# Side-chain replacements in a minibinder against a GGDEF domain-containing protein

Target, a GGDEF domain-containing protein (possibly one domain of it): MGLNGQITVFDRLTGVFTPQYWRLRLAEECSRSERYLHFFSILTLDTLPFILDKGEEQRTEKLSEIALLLRTNVRKTDIIGLMEDGNFALILPETPSEGAEVVVRRLTELLTLMEGPGKPVRMKLALYPRDGSRDIDLIEKLGLPLTGG

Starting binder, 88 residues: SLVKEIEKMMKLTEPEINDKERKLFKELAKGVIKVEKHPGNKKFKKELKELARKLLNVVIKKNFDIDIRRMLFDLILDMLSFIKKNSN

Here is the predicted structure of the unmutated complex.
Amino acid sequence: MGLNGQITVFDRLTGVFTPQYWRLRLAEECSRSERYLHFFSILTLDTLPFILDKGEEQRTEKLSEIALLLRTNVRKTDIIGLMEDGNFALILPETPSEGAEVVVRRLTELLTLMEGPGKPVRMKLALYPRDGSRDIDLIEKLGLPLTGG
Amino acid sequence: SLVKEIEKMMKLTEPEINDKERKLFKELAKGVIKVEKHPGNKKFKKELKELARKLLNVVIKKNFDIDIRRMLFDLILDMLSFIKKNSN
């Protein structure tokens, strides 16, 4: 049971952040980065290639496996959410494009090894502020679902 | 060396792994030695990559401490880097 009338923080199945809390953290990161003149990056991972051929219980297990891989292969300060469309979204604080590309490469290698050559690894990258200076702009740029919409 | 890294991780994970998984660590070490002794042998590199995939599955499925799990992912990345390198 999430806290009724309050923000539920964690996805019960994967242990990463809920979409609502992840968006809150993105807004905070935009404010913090504007104040301190920092760059940050957002990564998204499309999970459809990994779950399309699976039943409901197997999809849940696969998403939990992916969540574990992501959590273990990013920094503790990186912020991971599982969005309503089944994409993972990651905020990489104080990480410009070069650092984000290293993370993309590492995750792609591990996911390719895990899933095999027949399942493409589809990631998108956005950079604050180059790709948008507001949380909503970055969310729309990445094609992530909007709350309430 | 990569062989020593594999042996270190086998020792660190000993309380959590079963005999099949212990055998996997031994096969990983042997696989690295085969690639080192036969640079350019694509079959040996392919076999080692499959062993790395098996290790990745163990890392995902077993309930390791978070720090040990991170070290195991680092080992897998080191193995993938080793496989990509031109021989000697």

The site is mostly helical. Target Leu68, Leu69, Leu110, Leu113 and Met114 form a hydrophobic surface, accompanied by polar Thr72 and Asn73 and charged Glu61, Glu65, Arg106 and Glu109. The binder meets it with helices 3 and 4. Below, residues belong to the binder unless assigned to the target. Every structure, and every gain, loss or tie, is a computational estimate rather than a measurement.

## The surface around target Leu113

Trial 1 changes arginine 53 to lysine and lysine 84 to glutamate. Arg53 rests against target Leu113, and Lys84 forms a salt bridge with target Glu109. In silico, the variant roughly matches the starting design, which remains the running best. Lys53 keeps the contact while Glu84 loses the bridge, suggesting that this bridge is dispensable.

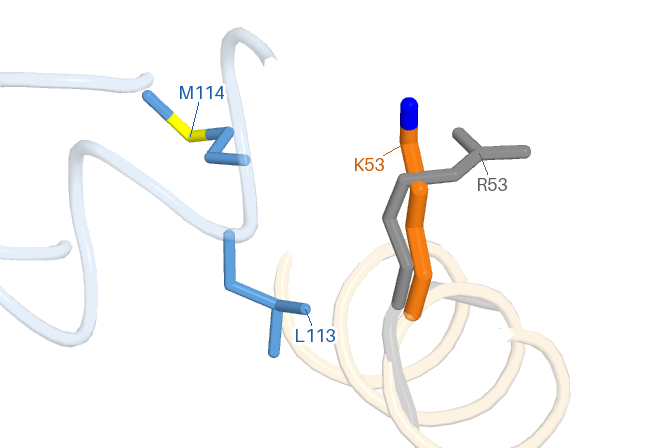
Arginine 53 (gray, old) to lysine (orange, new), with target Leu113 and Met114 in blue. In every panel, a dashed line is a polar contact in that particular model; the description keeps to bonds found in a majority of the models.

Trial 2 changes arginine 53 to glutamate at the same contact with target Leu113. It underperforms greatly in silico. Glu53 still touches that leucine, but Leu56 leaves target Leu110 and Lys61 loses its salt bridge to target Glu61. Since lysine is tolerated, charge reversal is the likely cause.

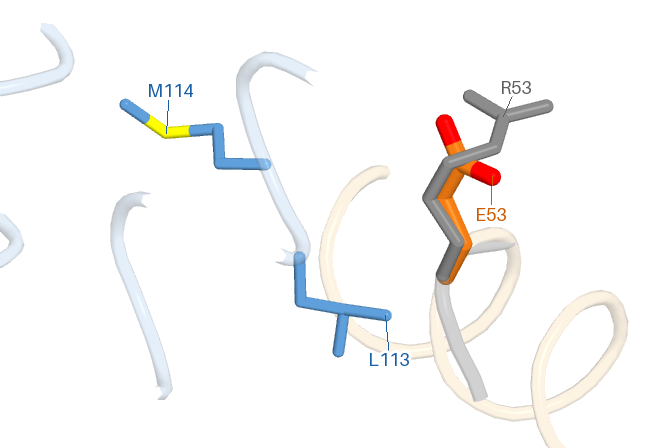
Arginine 53 to glutamate, beside target Leu113 and Met114.

Trial 3 changes alanine 52 to tryptophan and leucine 56 to threonine. Ala52 grazes target Leu113, while Leu56 lies against target Leu110, Leu113 and Met114. The pair underperforms by a wide margin in silico. The binder cannot be placed reliably, so its new contacts are unknown. Added bulk, lost hydrophobic surface or both could be responsible.

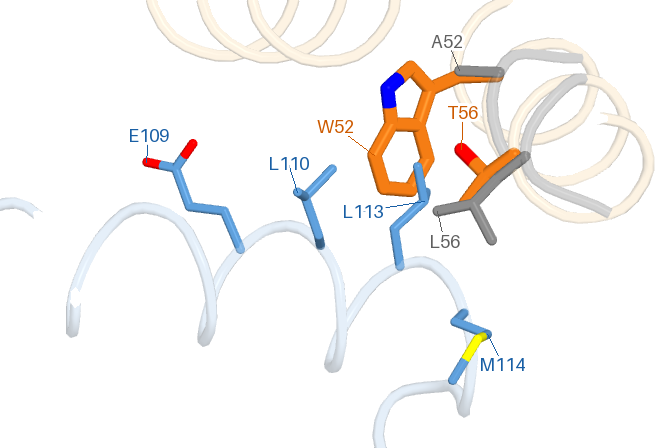
Leucine 56 to threonine and alanine 52 to tryptophan, overlaid on the earlier pose, with target Glu109, Leu110, Leu113 and Met114.

## Helix 4 at target Thr72 and Asn73

Trial 4 changes phenylalanine 73 to proline. The original ring sits among target Leu69, Thr72, Asn73 and Leu110. In silico, the variant falls far below the running best. Pro73 reaches only target Asn73, and neighboring Arg69 and Arg70 also lose contacts. Proline probably distorts the helix as well as removing the ring's packing.

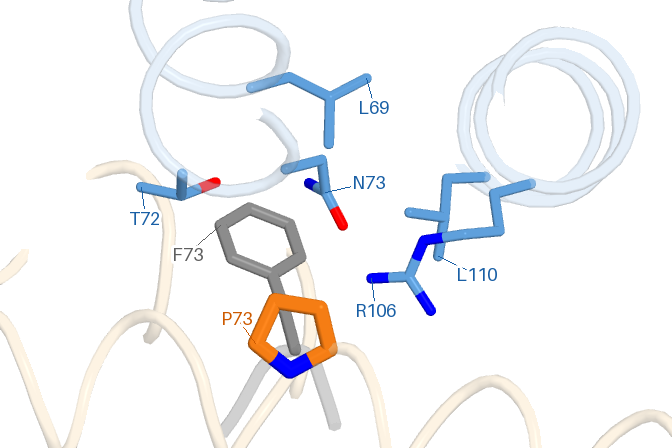
Phenylalanine 73 to proline, among target Leu69, Thr72, Asn73, Arg106 and Leu110.

Trial 5 changes arginine 69 to glutamine and phenylalanine 73 to tyrosine. Arg69 lies along target Leu68 and Thr72, beside the Phe73 pocket. This combination strongly underperforms in silico. Gln69 only brushes those partners, while Tyr73 retains the ring's contacts. Either reduced packing or the added hydroxyl could be at fault.

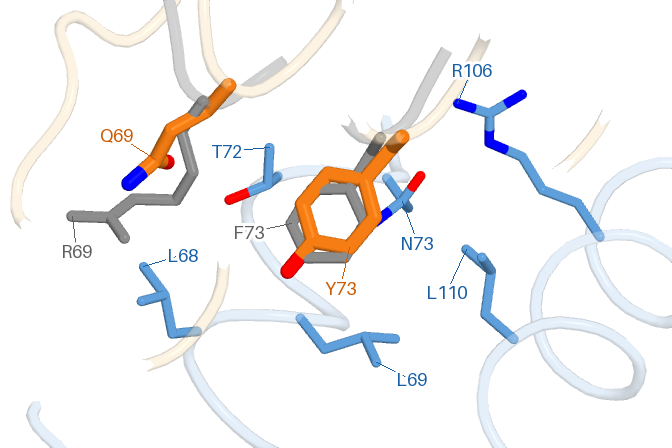
Phenylalanine 73 to tyrosine and arginine 69 to glutamine, near target Leu68, Leu69, Thr72, Asn73 and Leu110.

## The hydrophobic surface and its margins

Trial 6 changes asparagine 57 to phenylalanine, at a position with no persistent target contact. The variant outperforms the starting design in silico and becomes the running best. Phe57 settles against target Met114, Ile60 trades that methionine for target Leu68, and Arg53 gains hydrogen bonds to the backbone of target Leu113 and Met114. The ring appears to extend the hydrophobic face of helix 3.

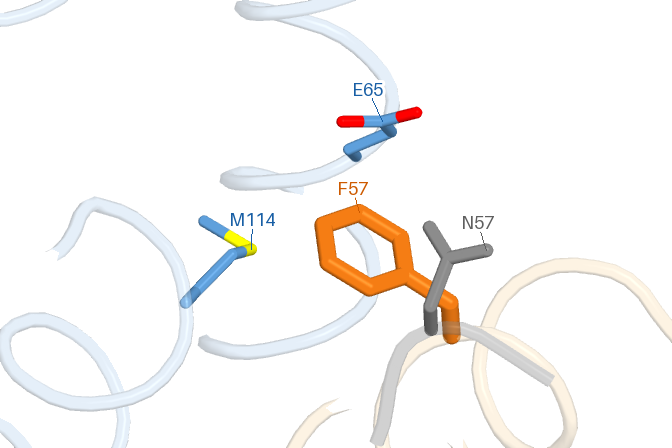
Asparagine 57 to phenylalanine, beside target Glu65 and Met114.

Trial 7 changes lysine 49 to phenylalanine and arginine 70 to asparagine. Lys49 touches target Leu113, while Arg70 lies against target Thr72 and hydrogen-bonds to its backbone. The result is about level in silico, and neither replacement is kept. Phe49 reaches target Leu113 and Pro117, whereas Asn70 has no lasting contact, so gains and losses may cancel.

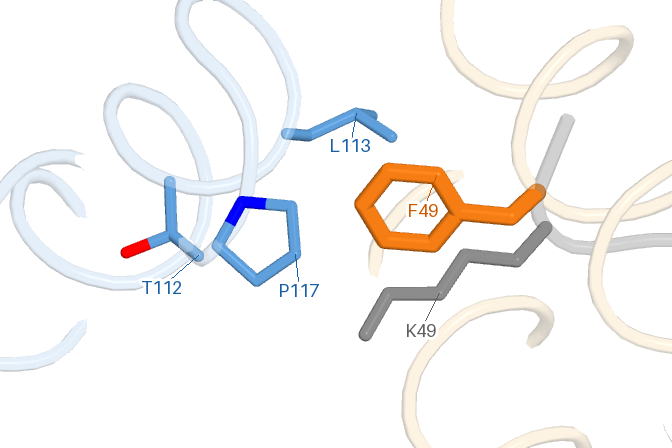
Lysine 49 to phenylalanine, near target Thr112, Leu113 and Pro117.

Trial 8 changes phenylalanine 57 to methionine and isoleucine 76 to arginine. The old residues touch target Met114 and Leu110, respectively. The variant underperforms severely in silico, and no dependable binding geometry emerges. Forcing a charge against leucine is a plausible cause, although losing the ring may contribute.

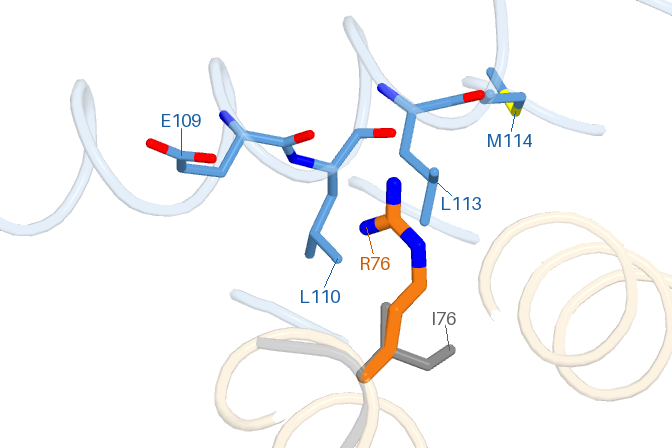
Isoleucine 76 to arginine, overlaid on the earlier pose, with target Glu109, Leu110, Leu113 and Met114.

Trial 9 changes phenylalanine 73 to tyrosine alone, in the pocket of target Leu69, Thr72, Asn73 and Leu110. In silico it underperforms heavily. Tyr73 keeps these partners, although Ile60 and Arg70 lose packing against target Leu68 and Thr72, respectively. The pocket may lack the room or hydrogen-bond geometry for a hydroxyl.

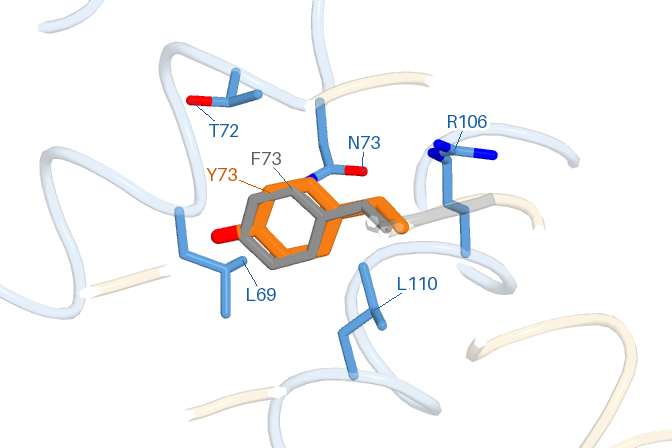
Phenylalanine 73 to tyrosine, among target Leu69, Thr72, Asn73, Arg106 and Leu110.

Trial 10 changes alanine 52 to leucine and arginine 53 to phenylalanine. Ala52 skims target Leu113, and Arg53 bonds to the backbone of target Leu113 and Met114. Together the replacements greatly underperform in silico. Both new side chains meet target Leu113 and Phe53 reaches target Met114, but the hydrogen bonds vanish and Lys49, Phe57 and Leu80 lose contacts. The added bulk seems to displace existing packing.

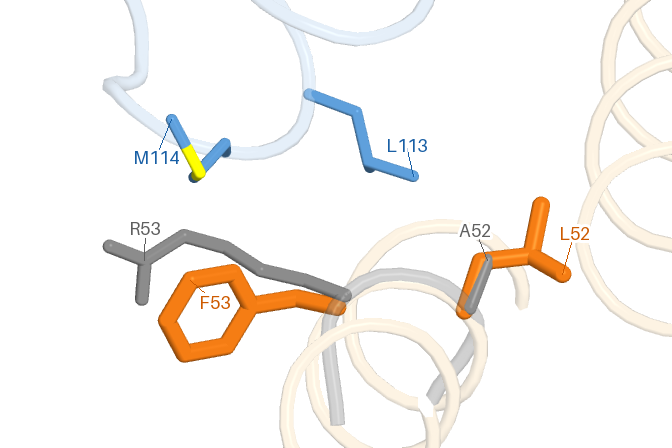
Arginine 53 to phenylalanine and alanine 52 to leucine, beside target Leu113 and Met114.

Trial 11 pairs arginine 53 to phenylalanine with leucine 80 to valine. Leu80 rests on target Glu109 and Leu113. The variant trails the running best by a large margin in silico. Phe53 again replaces backbone bonds with packing, Phe57 leaves target Met114, and Val80 scarcely reaches its partners. Losing Arg53 is a likely shared cause, though neither trial isolates it.

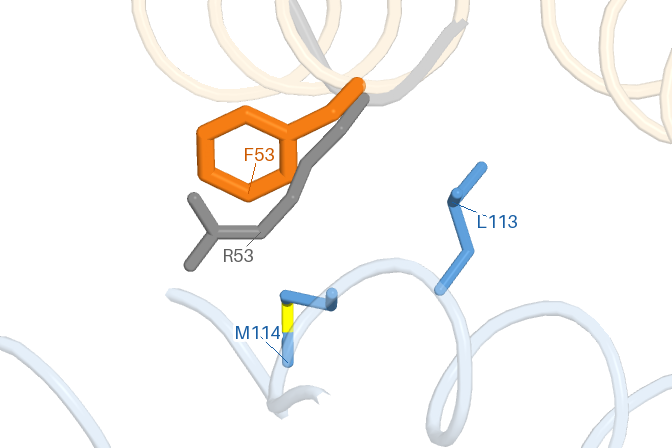
Arginine 53 to phenylalanine, beside target Leu113 and Met114.

## Along helix 4

Trial 12 changes isoleucine 66 to histidine in helix 4 and asparagine 88 to glutamine at the C-terminus. Neither old residue holds a target contact. In silico, the pair outperforms the running best, and both replacements are carried forward. His66 lightly brushes target Arg71, Thr72 and Lys76, and Gln88 stays free. Arg70 gains contact with target Asn73 but approaches the like charge of target Arg106. These contacts do not clearly explain the gain.

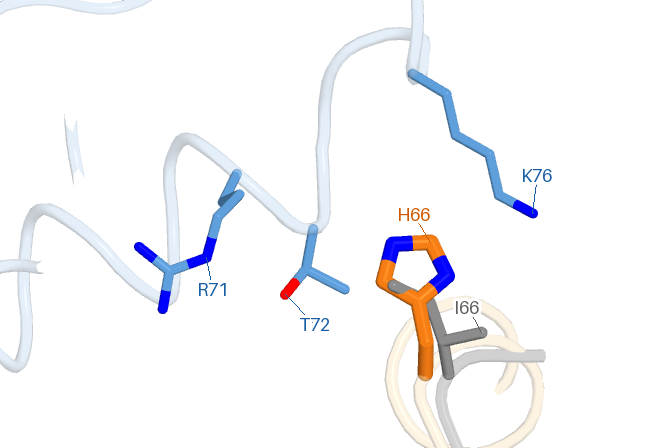
Isoleucine 66 to histidine, near target Arg71, Thr72 and Lys76.

Trial 13 changes lysine 85 to glutamate, where the lysine has no stable target partner. Performance is essentially unchanged in silico, and Lys85 stays. Glu85 also makes no lasting contact, which probably explains the tolerance.

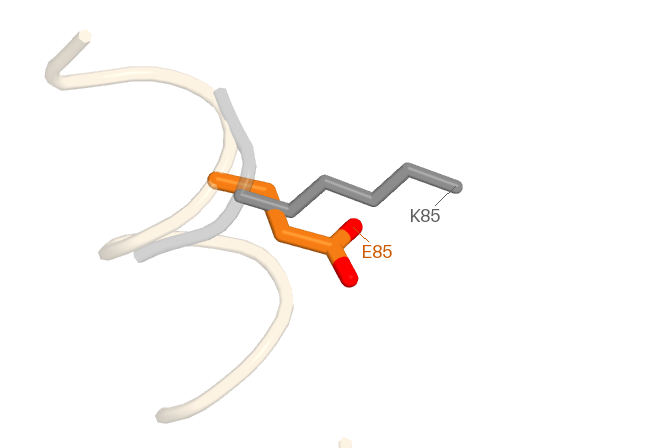
Lysine 85 to glutamate, with no target residue near enough to draw.

Trial 14 changes leucine 80 to histidine at the contact with target Glu109 and Leu113. It underperforms sharply in silico. His80 keeps only the glutamate contact, and Lys84 loses its salt bridge. A polar ring is probably a poor partner for the target leucine.

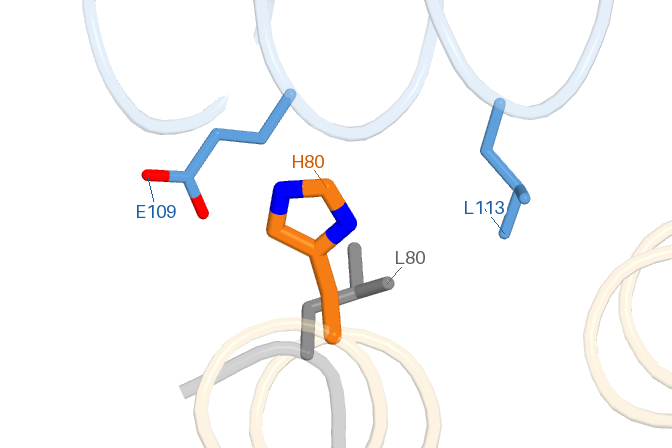
Leucine 80 to histidine, beside target Glu109 and Leu113.

Trial 15 changes leucine 80 to methionine at that same contact. The variant roughly ties the running best in silico and is not kept. Met80 touches both target Glu109 and Leu113, suggesting that a nonpolar chain with enough reach suffices.

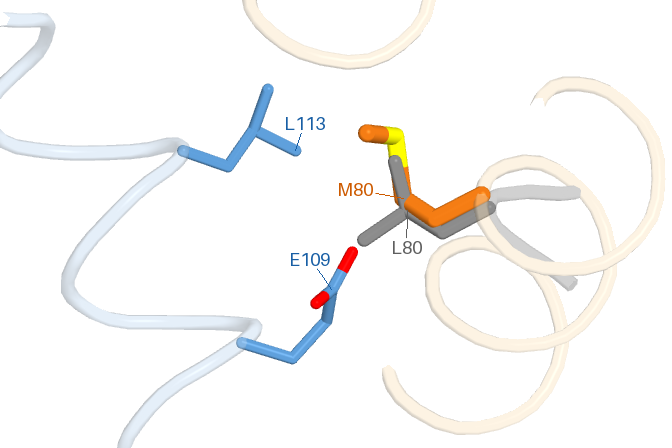
Leucine 80 to methionine, beside target Glu109 and Leu113.

## The arginines facing target Thr72

Trial 16 changes arginine 69 to aspartate and arginine 70 to glutamine. Arg69 covers target Leu68 and Thr72, while Arg70 contacts target Thr72 and Asn73. The pair underperforms in silico. Asp69 only grazes target Thr72, and Gln70 touches it without the backbone hydrogen bond. The shorter side chains probably cover this edge less well.

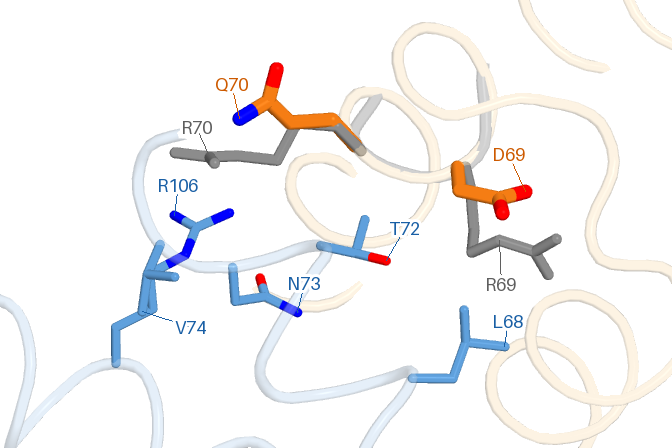
Arginine 70 to glutamine and arginine 69 to aspartate, near target Leu68, Thr72, Asn73, Val74 and Arg106.

Trial 17 changes arginine 70 to proline, opposite target Thr72 and Asn73. In silico, this replacement underperforms greatly. Pro70 retains only packing against target Thr72. Because asparagine is tolerated here in trial 7, albeit alongside another replacement, helix disruption seems a likelier cause than lost contacts.

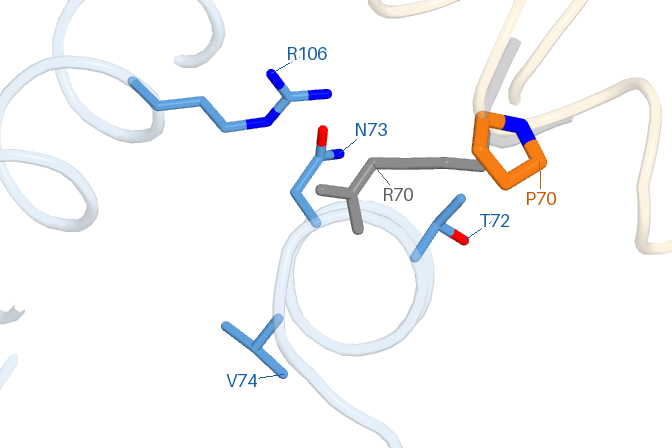
Arginine 70 to proline, near target Thr72, Asn73, Val74 and Arg106.

Trial 18 changes arginine 69 to valine and isoleucine 76 to serine. Arg69 spans target Leu68 and Thr72, and Ile76 meets target Leu110. The variant strongly underperforms in silico. Val69 keeps only target Thr72, Ser76 merely skims target Leu110 and Leu113, and Lys49 and Arg70 lose packing. Either smaller residue could leave the interface underfilled.

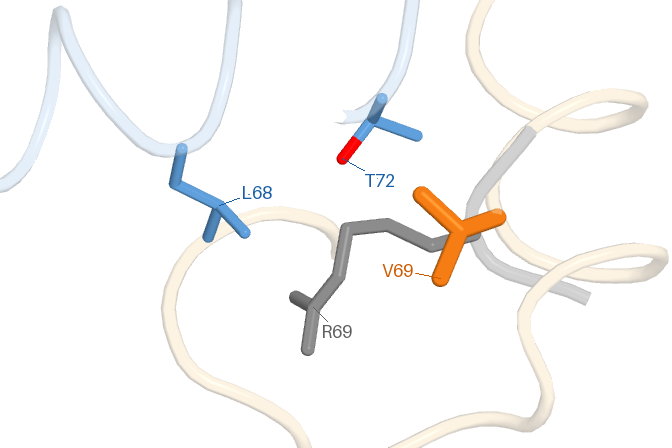
Arginine 69 to valine, beside target Leu68 and Thr72.

## The interface as a whole

The overall best design, from trial 12, carries asparagine 57 to phenylalanine, isoleucine 66 to histidine and asparagine 88 to glutamine. It far outperforms the starting design in silico, and its interface is predicted with confidence.

Final binder: SLVKEIEKMMKLTEPEINDKERKLFKELAKGVIKVEKHPGNKKFKKELKELARKLLFVVIKKNFDHDIRRMLFDLILDMLSFIKKNSQ

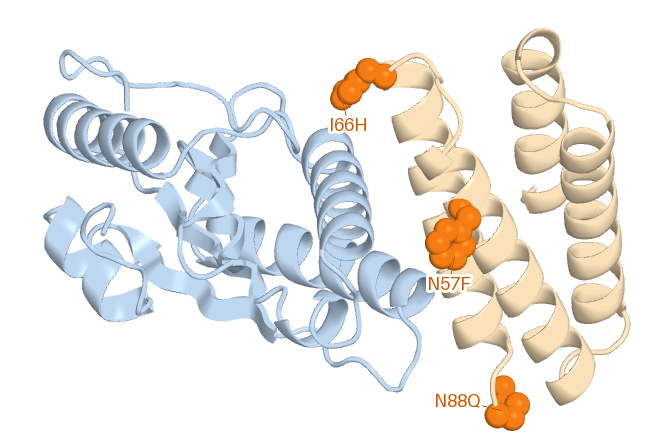
The final complex, with the target pale blue, the binder pale orange and the replaced side chains as orange spheres.

The predictions favor a hydrophobic face of Leu56, Phe57, Ile60, Phe73, Ile76, Leu77 and Leu80 over the target's leucines and Met114. They prefer phenylalanine at 57 and 73, leucine or methionine at 80, and a long positive side chain at 53, where arginine can bond to the target backbone. Support for Leu56, Arg69, Ile76, His66 and Gln88 comes only from paired replacements. Modelled salt bridges join Lys61 to target Glu61 and Glu65, and Asp74 to target Arg106, but neither position is varied. Positions 49, 84 and 85 appear more permissive.

The predictions disfavor proline at 70 or 73, tyrosine at 73, glutamate at 53 and histidine at 80. Less directly, they argue against polar residues at 56 and 76, and against hydrophobic bulk that displaces backbone hydrogen bonds.